# Designing an antibody against a polyketide cyclase

The target is a polyketide cyclase from a Bacteroidota bacterium: MKKDINQKWFFDHTPDKVWDYLTDPKLIAEWLMESDFQPVVGHEFKFTGSGDNCIYDGIAYCKVLDVDPFKHVSYSWRTGPGNGVITVHSVVSWTLTAKDNGTELELSHTGFTDIKDADAHREGWTQLGERFVNRLNEVYQNETTNT

The starting antibody Fv, numbered sequentially along each chain, is: VH: DVQLQESGPSLVKPSQTLSLTCSVTGDSISIDFWSWIRKFPGNRLEYMGFVSNDGSTYYNPSLKSRISITRDTSKNQYYLDLNSVTTEDTATYYCANAGLEYWGQGTLVTVSA VL: DIVLTQSPATLSVTPGNSVSLSCRASQSVHKYLHWYQQKSHESPRLLIKYVTHSESGIPSRFSGSGSGTDFTLSINSVETEDFGMYFCQQSMERPLTFGGGTKLEIK

Computed backbone of the complex, before any changes:
């Protein structure tokens, strides 16, 4: 099993729309986690999960590393068993590519030193990716019926 | 606290390669992205590029054929190589993290015959 | 490349007075605009990112506003330590670019 996580998802939406679901905390919370994210390099923030969105103590401590609007965003992703103890240091990167009439979104989550940590995160991203695609498609359906 | 320090030659001849080192203390370079910026005489700042957490790079297109940014995580250092310099490359060179929150002191490099 | 035009090039002010520094972008940068201070013989210092977000340790007399193409750095009750160069920088589009700077000097 590889220690790096690489996944691709496809959306029938423009990169601008997908970007909003990666960078607006209210929209991020609809599929990922509660956060105080801002698309500002150097901004420190946390993802706080509950239920099936949690791993370890349910908190990922993050710092924004790169922002190329509508194309790429990445942040550090530090997790551990609790009480501020950090045992896993990793980086999450999102890359958007316009394809056909939609967007290809690539997740890269790297920096794991232990495959058990990588496997735990990989399973979570698979479930979240399905939720993300379904959520964004639901918004599109609602916009069509409301016109 | 994170501290950055540039080192390298202060004088380089035209057509040579300008090589600089940024030494980082107070944190590991393996997680963040790390940048080079230069300031020309007359106060014009130019973003040169970065090296990422996985060693991938971005270069300003104006420099792409001449620039290389690399890193050595075991030494906690990253590097700038600028090939085929001219007098127009005379500037103060800064290293900084990706957020441009932490800057080195800057090193003046003069390109002169 | 996105061009950032700062005005005025030089701004003379008596300490205690307030000033505004302008940065205008050649195309929309949304809110991906940041402000730096550079004093003589020092490195640039990040003041404000994402138009309005003050960095830790930056005095509250510094504030930013604007969106799209027109941005302002405001300094209320200028202090003698505030004199120096001020740069805006955009991160909307690569390559990242800086403005030409405004020199804030004592009147």
């Amino acid at each position: 099993m590889k220690k790096d996580i690489n996944q691709k998802w496809f959306f029938d939406h423009t990169p601008d729309k997908v970007w909003d679901y990666l960078t607006d905390p209210k929209l991020i919370a609809e599929w990922l986690m509660e956060s105080d994210f801002q698309p500002v390099v150097g901004h420190e923030f946390k993802f706080t999960g509950s239920g099936d969105n949690c791993i370890y103590d349910g908190i990922a401590y993050c710092k924004v590393l790169d922002v190329d609007p509508f194309k790429h965003v990445s942040y550090s992703w530090r997790t551990g068993p609790g009480n501020g103890v950090i045992t896993v240091h990793s980086v999450v990167s999102w890359t958007l590519t316009a394809k056909d009439n939609g967007t290809e979104l690539e997740l890269s989550h790297t920096g794991f030193t232990d495959i058990k940590d990588a496997d735990a995160h990989r399973e979570g991203w698979t479930q979240l990716g399905e939720r993300f695609v379904n959520r964004l498609n639901e918004v599109y359906q609602n916009e069509t019926t409301n016109t | 606290d994170v501290q950055l320090q540039e080192s390298g030659p202060s004088l380089v001849k035209p057509s040579q390669t300008l090589s600089l080192t940024c030494s980082v203390t107070g944190d590991s370079i393996s997680i963040d992205f790390w940048s080079w910026i230069r300031k020309f005489p007359g106060n014009r700042l130019e973003y040169m590029g970065f090296v990422s957490n996985d060693g991938s790079t971005y270069y300003n297109p104006s420099l792409k054929s001449r620039i290389s940014i690399t890193r050595d995580t075991s030494k906690n250092q990253y590097y700038l190589d600028l090939n085929s310099v001219t007098t127009e490359d005379t500037a103060t060179y800064y290293c900084a993290n990706a957020g441009l929150e932490y800057w080195g002191q800057g090193t003046l490099v003069t390109v002169s015959a | 490349d996105i061009v950032l035009t700062q005005s005025p090039a030089t701004l003379s002010v008596t300490p205690g007075n307030s000033v505004s520094l302008s940065c205008r972008a050649s195309q929309s940068v949304h809110k991906y605009l940041h402000w730096y201070q550079q004093k003589s013989h020092e490195s640039p210092r990040l003041l404000i990112k994402y138009v309005t977000h003050s960095e830790s340790g930056i005095p509250s007399r510094f504030s930013g506003s604007g969106s799209g193409t027109d941005f302002t750095l405001s300094i209320n009750s200028v202090e003698t330590e505030d004199f120096g160069m001020y740069f805006c920088q955009q991160s909307m589009e690569r390559p990242l670019t800086f403005g030409g700077g405004t020199k804030l000097e004592i009147k």

All structures here are computed rather than measured, as is every verdict on whether binding rises, falls or holds.

## Light-chain position 50 and its surroundings

Problem 1. The starting design is our reference; H: and L: mark its heavy and light chains, and unprefixed residues are the target's. H:Asn97 grazes Lys63, while L:Tyr50 rests on Pro39 and Val40. H:N97Y with L:Y50R: keep or toss?

Solution. Toss; predicted binding worsens sharply, and no reliable complex emerges. Arginine's charge may suit this nonpolar patch poorly, though either replacement could be responsible.

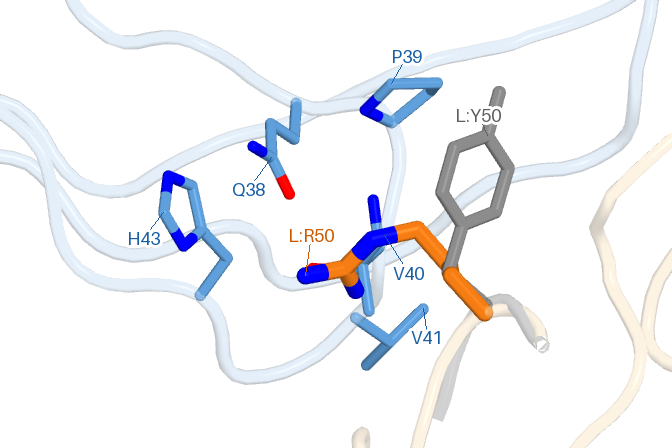
L:Y50R overlaid on the reference pose near Pro39 and Val40, with the old side chain gray, the new orange and target residues blue. Here and below, any dashes link polar atoms that lie close in one sampled model; a bond that most other predictions lack is treated as absent in the text.

Problem 2. L:His30 leans on Phe70, and L:Tyr50 on Pro39 and Val40. Does L:H30T with L:Y50K leave binding intact?

Solution. No, predicted binding is badly impaired, and the antibody's placement becomes uncertain. A positive charge beside Val40 is again a suspect.

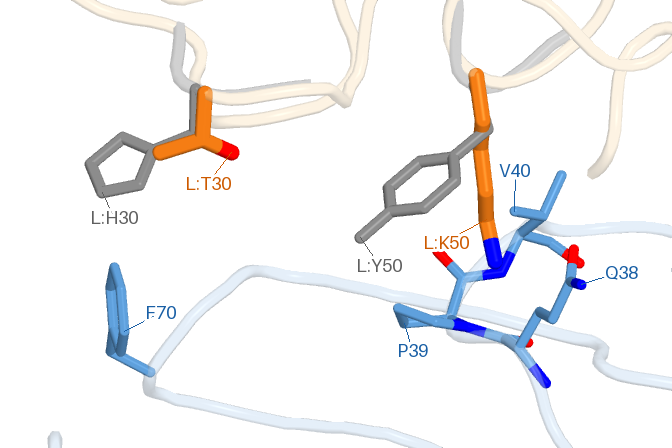
L:Y50K and L:H30T overlaid on the reference pose near Pro39, Val40 and Phe70.

Problem 3. H:Asp32, in CDR-H1, forms a salt bridge with Lys63 and touches Leu65. What do you expect from H:D32Y with L:Y50F, at the ring covering Pro39 and Val40?

Solution. Binding is likely far below the reference, with no trustworthy pose. Phenylalanine preserves the ring, so removing the aspartate's charge seems the likelier cause.

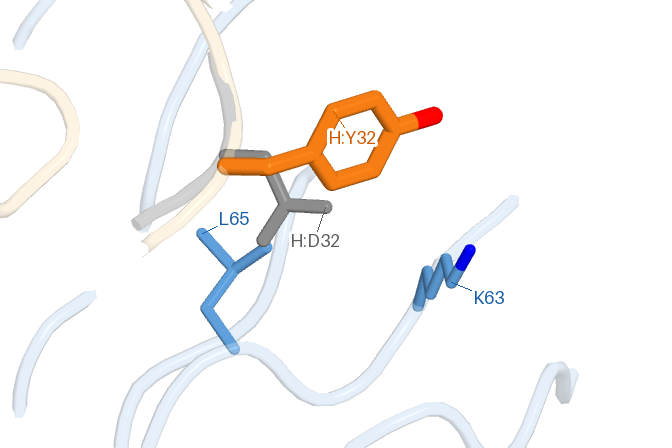
H:D32Y beside Lys63 and Leu65.

Problem 4. If the binder carried H:D32I and L:Y50V at those same sites, would binding get stronger?

Solution. No, it is predicted to weaken greatly. H:Ile32 keeps Leu65 but cannot pair with Lys63, and L:Val50 reaches only Val40. Nonpolar contact apparently does not make up for the losses.

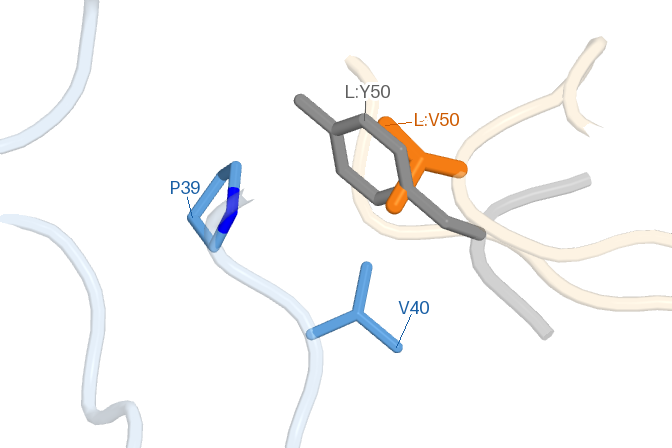
L:Y50V beside Pro39 and Val40.

Problem 5. L:Ser91 skims Val67 and Pro69. Is L:S91T with L:Y50W, again over Pro39 and Val40, a stronger or weaker binder?

Solution. Neither; predicted binding is equivalent, and the reference stays. Tryptophan covers the same patch and threonine remains peripheral, although L:His30 leaves Phe70 and hydrogen bonds to Gln38 and Val41 disappear. A larger ring seems to fit without adding anything.

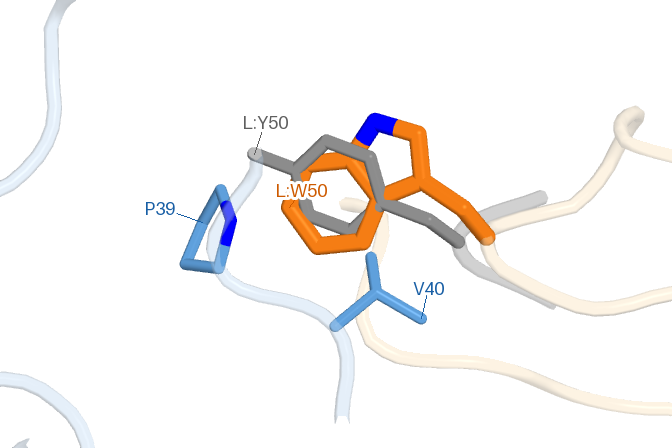
L:Y50W beside Pro39 and Val40.

## The CDR1 loops and the Gln38–Val41 loop

Problem 6. H:Phe33 lies against Leu65 and Asp66. L:Tyr32 hydrogen-bonds to Trp19 and contacts Pro39 and Pro69. Does H:F33W with L:Y32D hurt binding?

Solution. Yes, severely in the prediction, which finds no dependable pose. Aspartate offers prolines little packing surface, and tryptophan may crowd Leu65.

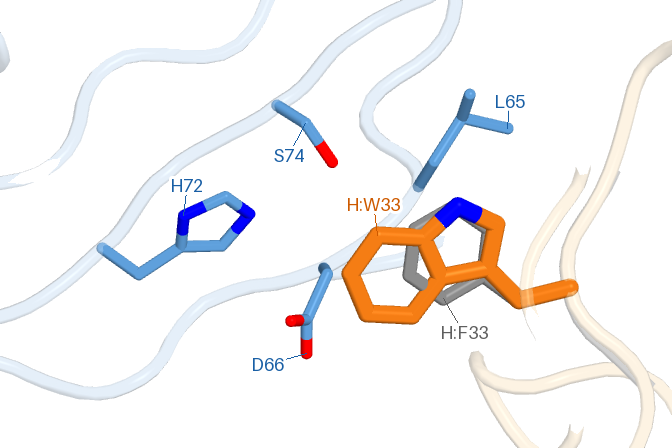
H:F33W overlaid on the reference pose near Leu65, Asp66, His72 and Ser74.

Problem 7. Framework residue L:Lys49 contacts Val40 and hydrogen-bonds to Val41's backbone. L:His53 packs against and hydrogen-bonds to Gln38. L:K49L with L:H53D: keep or toss?

Solution. Toss; computed binding drops steeply. Leucine retains Val40 but has no side-chain donor, and aspartate makes no lasting contact. Losing both holds on this loop may be the cost.

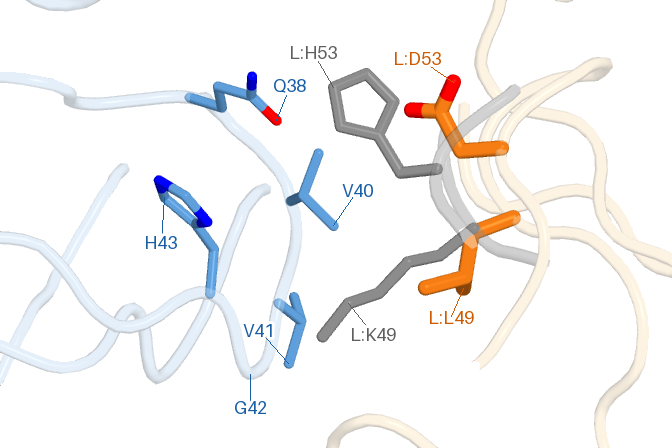
L:K49L and L:H53D beside Gln38, Val40 and Val41.

Problem 8. H:Ile31 brushes Leu65, Ser76 and Val91, while L:His53 holds Gln38. Does H:I31D with L:H53M leave binding intact?

Solution. Yes, and predicted binding improves, making this the reference. L:Met53 settles on Val40, while H:Asp31 stays marginal, near His89. H:Phe33 gains Ser74 and L:Tyr50 bonds to Val41's backbone, although light-chain contacts with Pro39 and L:His30's with Phe70 lapse. Methionine's flexible, nonpolar chain plausibly suits valine, but either replacement could explain the gain.

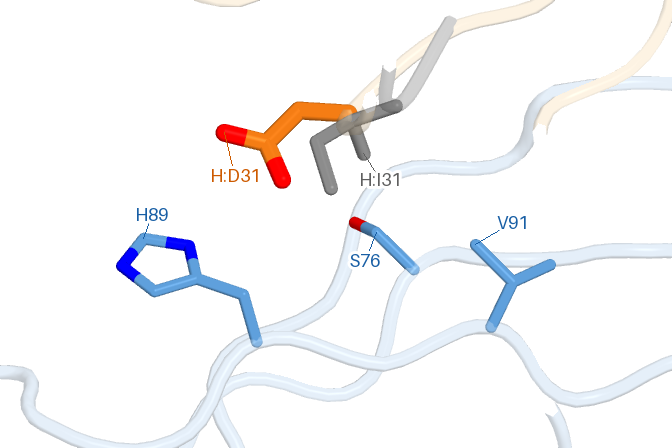
H:I31D beside Ser76, His89 and Val91.

Problem 9. In this reference, H:Asp32 touches Leu65 and L:Tyr32 touches Pro69. What do you expect from H:D32T with L:Y32L?

Solution. Binding is likely much impaired, and no convincing complex forms. Both the negative charge and the ring may matter more than these modest contacts suggest.

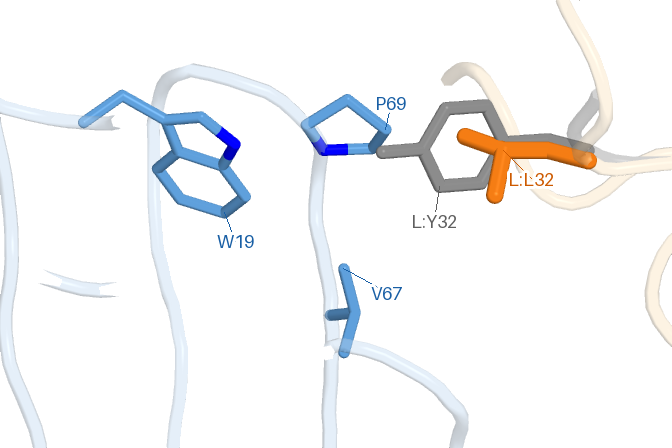
L:Y32L overlaid on the reference pose near Trp19, Val67 and Pro69.

## The CDR2 and CDR3 loops

Problem 10. H:Asn53 contacts Val91 and hydrogen-bonds to Thr110. L:Tyr50 contacts Val40 and bonds to Val41's backbone. Would H:N53T with L:Y50S strengthen binding?

Solution. Yes, the prediction is stronger, and both are carried forward. Threonine keeps Val91, serine only grazes Val40, L:His30 regains Phe70, and H:Phe33 loses Ser74. These contacts do not explain the gain, but they suggest that L:50 needs no ring.

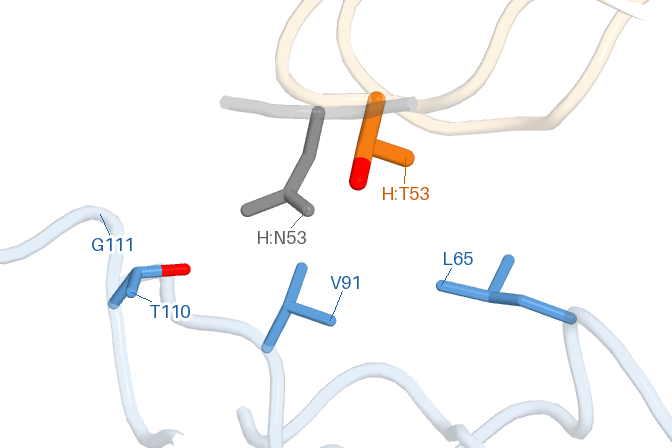
H:N53T beside Leu65, Val91 and Thr110.

Problem 11. H:Ala98, in CDR-H3, scarcely reaches Val41 and Leu65, and L:His30 rests on Phe70. Is H:A98H with L:H30S a stronger or weaker binder?

Solution. A stronger one, by prediction, and it becomes the reference. H:His98 packs against Val41 and Asp66 and hydrogen-bonds to Asp66, while L:Ser30 makes no stable contact. Histidine probably fills spare room and gives the carboxylate a partner, though this step does not isolate it.

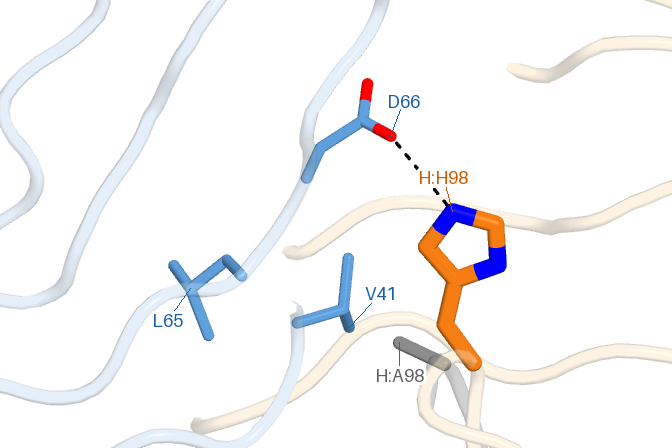
H:A98H beside Val41, Leu65 and Asp66.

Problem 12. L:Lys49 holds Val40 and Val41's backbone, and L:Met92 covers Pro69 and Phe70. Does L:K49S with L:M92Y hurt binding?

Solution. No, predicted binding is essentially unchanged, and neither is adopted. Serine merely skims Val40, tyrosine keeps only Phe70, and L:Tyr32 gains a hydrogen bond to Trp19. The lysine's backbone bond therefore looks dispensable here.

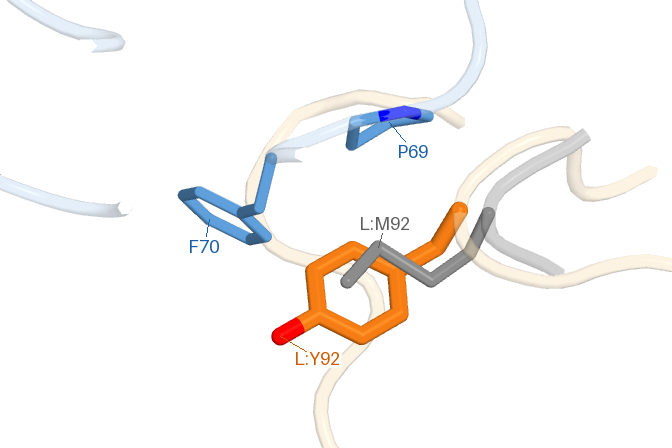
L:M92Y beside Pro69 and Phe70.

## Around Lys63, Asp66 and Val41

Problem 13. H:Phe33 sits on Leu65 and Asp66, and H:Gly99 just reaches Val41. H:F33L with H:G99L: keep or toss?

Solution. Toss; predicted binding collapses, leaving no credible pose. Leucine may be a poor stand-in for the flat ring, or may not fit where glycine sits.

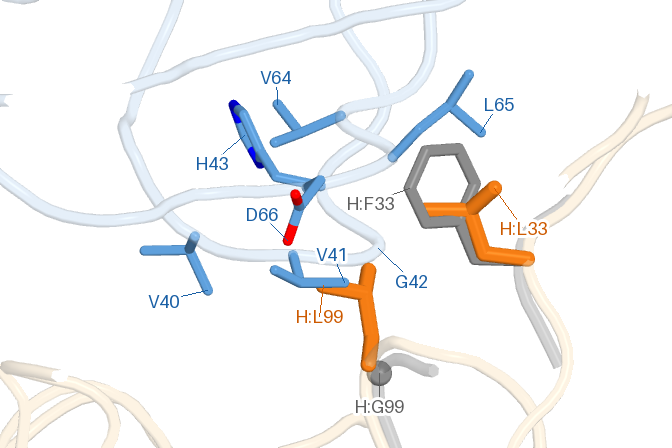
H:F33L and H:G99L overlaid on the reference pose near Val41, Leu65 and Asp66.

Problem 14. H:Asp32 pairs with Lys63, and L:Arg94 forms salt bridges with Asp66 and Asp68. Does H:D32N with L:R94D leave binding intact?

Solution. No, it is heavily impaired in the model, which cannot place the antibody reliably. Asparagine drops one charge, and the new aspartate would face acidic residues, probably turning attraction into repulsion.

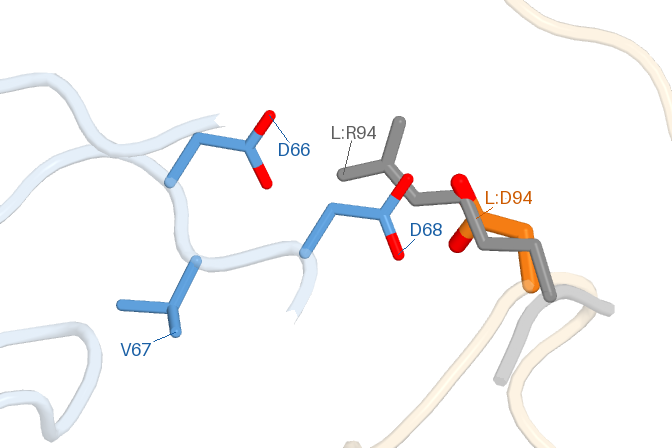
L:R94D overlaid on the reference pose near Asp66 and Asp68.

Problem 15. H:Thr53 now only brushes Leu65 and Val91, while H:His98 engages Val41 and Asp66. What do you expect from H:T53V with H:H98I?

Solution. Binding is likely far worse. Valine packs on Val91, H:Glu101 pairs with Lys63 and L:Ser50 meets Val40, but isoleucine loses Val41 and the hydrogen bond to Asp66. A nonpolar group against that carboxylate probably outweighs the gains.

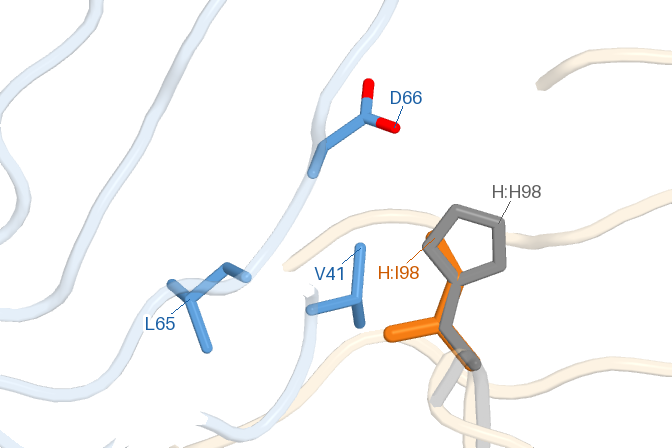
H:H98I beside Val41, Leu65 and Asp66.

Problem 16. L:Ser50 lightly touches Val40, as L:Ser91 does Val67 and Pro69. Would L:S50Y with L:S91T strengthen binding?

Solution. No, predicted binding stays about the same, so the reference stands. Tyrosine packs on Val40 and bonds to Val41's backbone as L:Lys49 loses that bond; threonine stays peripheral. The exchange may simply cancel out.

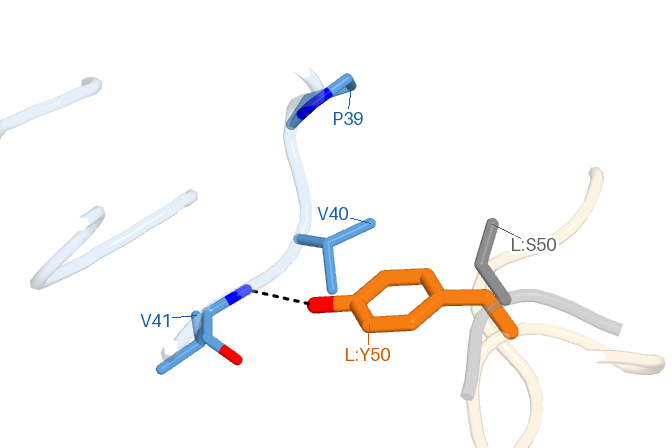
L:S50Y beside Pro39, Val40 and Val41.

Problem 17. H:Phe33 contacts Leu65 and Asp66, while H:Glu101 only skirts Val41 and Gly42. Is H:F33Y with H:E101N a stronger or weaker binder?

Solution. Neither; it is computed to bind equivalently and is not adopted. Tyrosine preserves the packing and adds a hydrogen bond to Ser74, while asparagine has no consistent partner. Keeping a six-membered ring may be what counts.

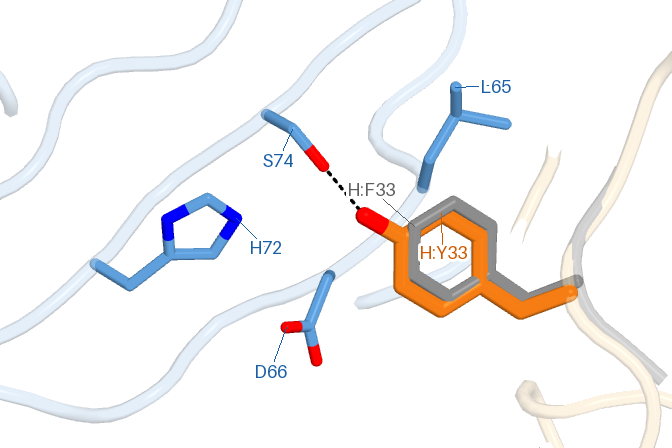
H:F33Y beside Leu65, Asp66, His72 and Ser74.

## The whole interface

The best design, from step 11, carries H:I31D, H:N53T, H:A98H, L:H30S, L:Y50S and L:H53M. It is predicted to bind far better than the start, with a confidently modelled interface.

Its sequence is: VH: DVQLQESGPSLVKPSQTLSLTCSVTGDSISDDFWSWIRKFPGNRLEYMGFVSTDGSTYYNPSLKSRISITRDTSKNQYYLDLNSVTTEDTATYYCANHGLEYWGQGTLVTVSA VL: DIVLTQSPATLSVTPGNSVSLSCRASQSVSKYLHWYQQKSHESPRLLIKSVTMSESGIPSRFSGSGSGTDFTLSINSVETEDFGMYFCQQSMERPLTFGGGTKLEIK

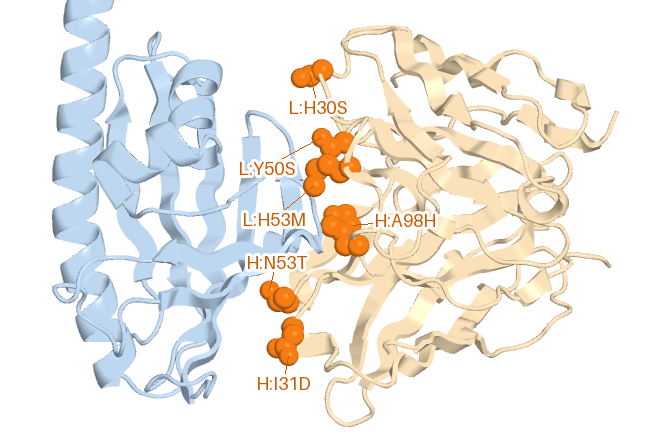
The final complex, with the target pale blue, the binder pale orange and the changed side chains as orange spheres.

Because replacements come in pairs, lessons about single positions are inferences. Along the target's Lys63–Asp68 strand, the predictions favor complementary charges: aspartate at H:32 for Lys63 and arginine at L:94 for Asp66 and Asp68. Between them, they favor phenylalanine or tyrosine at H:33 over Leu65, and histidine at H:98 to pack on Val41 and hydrogen-bond to Asp66.

On the neighboring loops, they favor nonpolar cover: tyrosine at L:32 against Pro39 and Pro69, methionine at L:53 against Gln38 and Val40, and methionine or tyrosine at L:92 against Phe70. Serine is accommodated at L:30, L:49 and L:50.

The predictions argue against removing H:Asp32's charge or L:Tyr32's ring, placing an acid at L:94 or L:53, putting a positive charge at L:50, or giving H:98 a purely nonpolar side chain.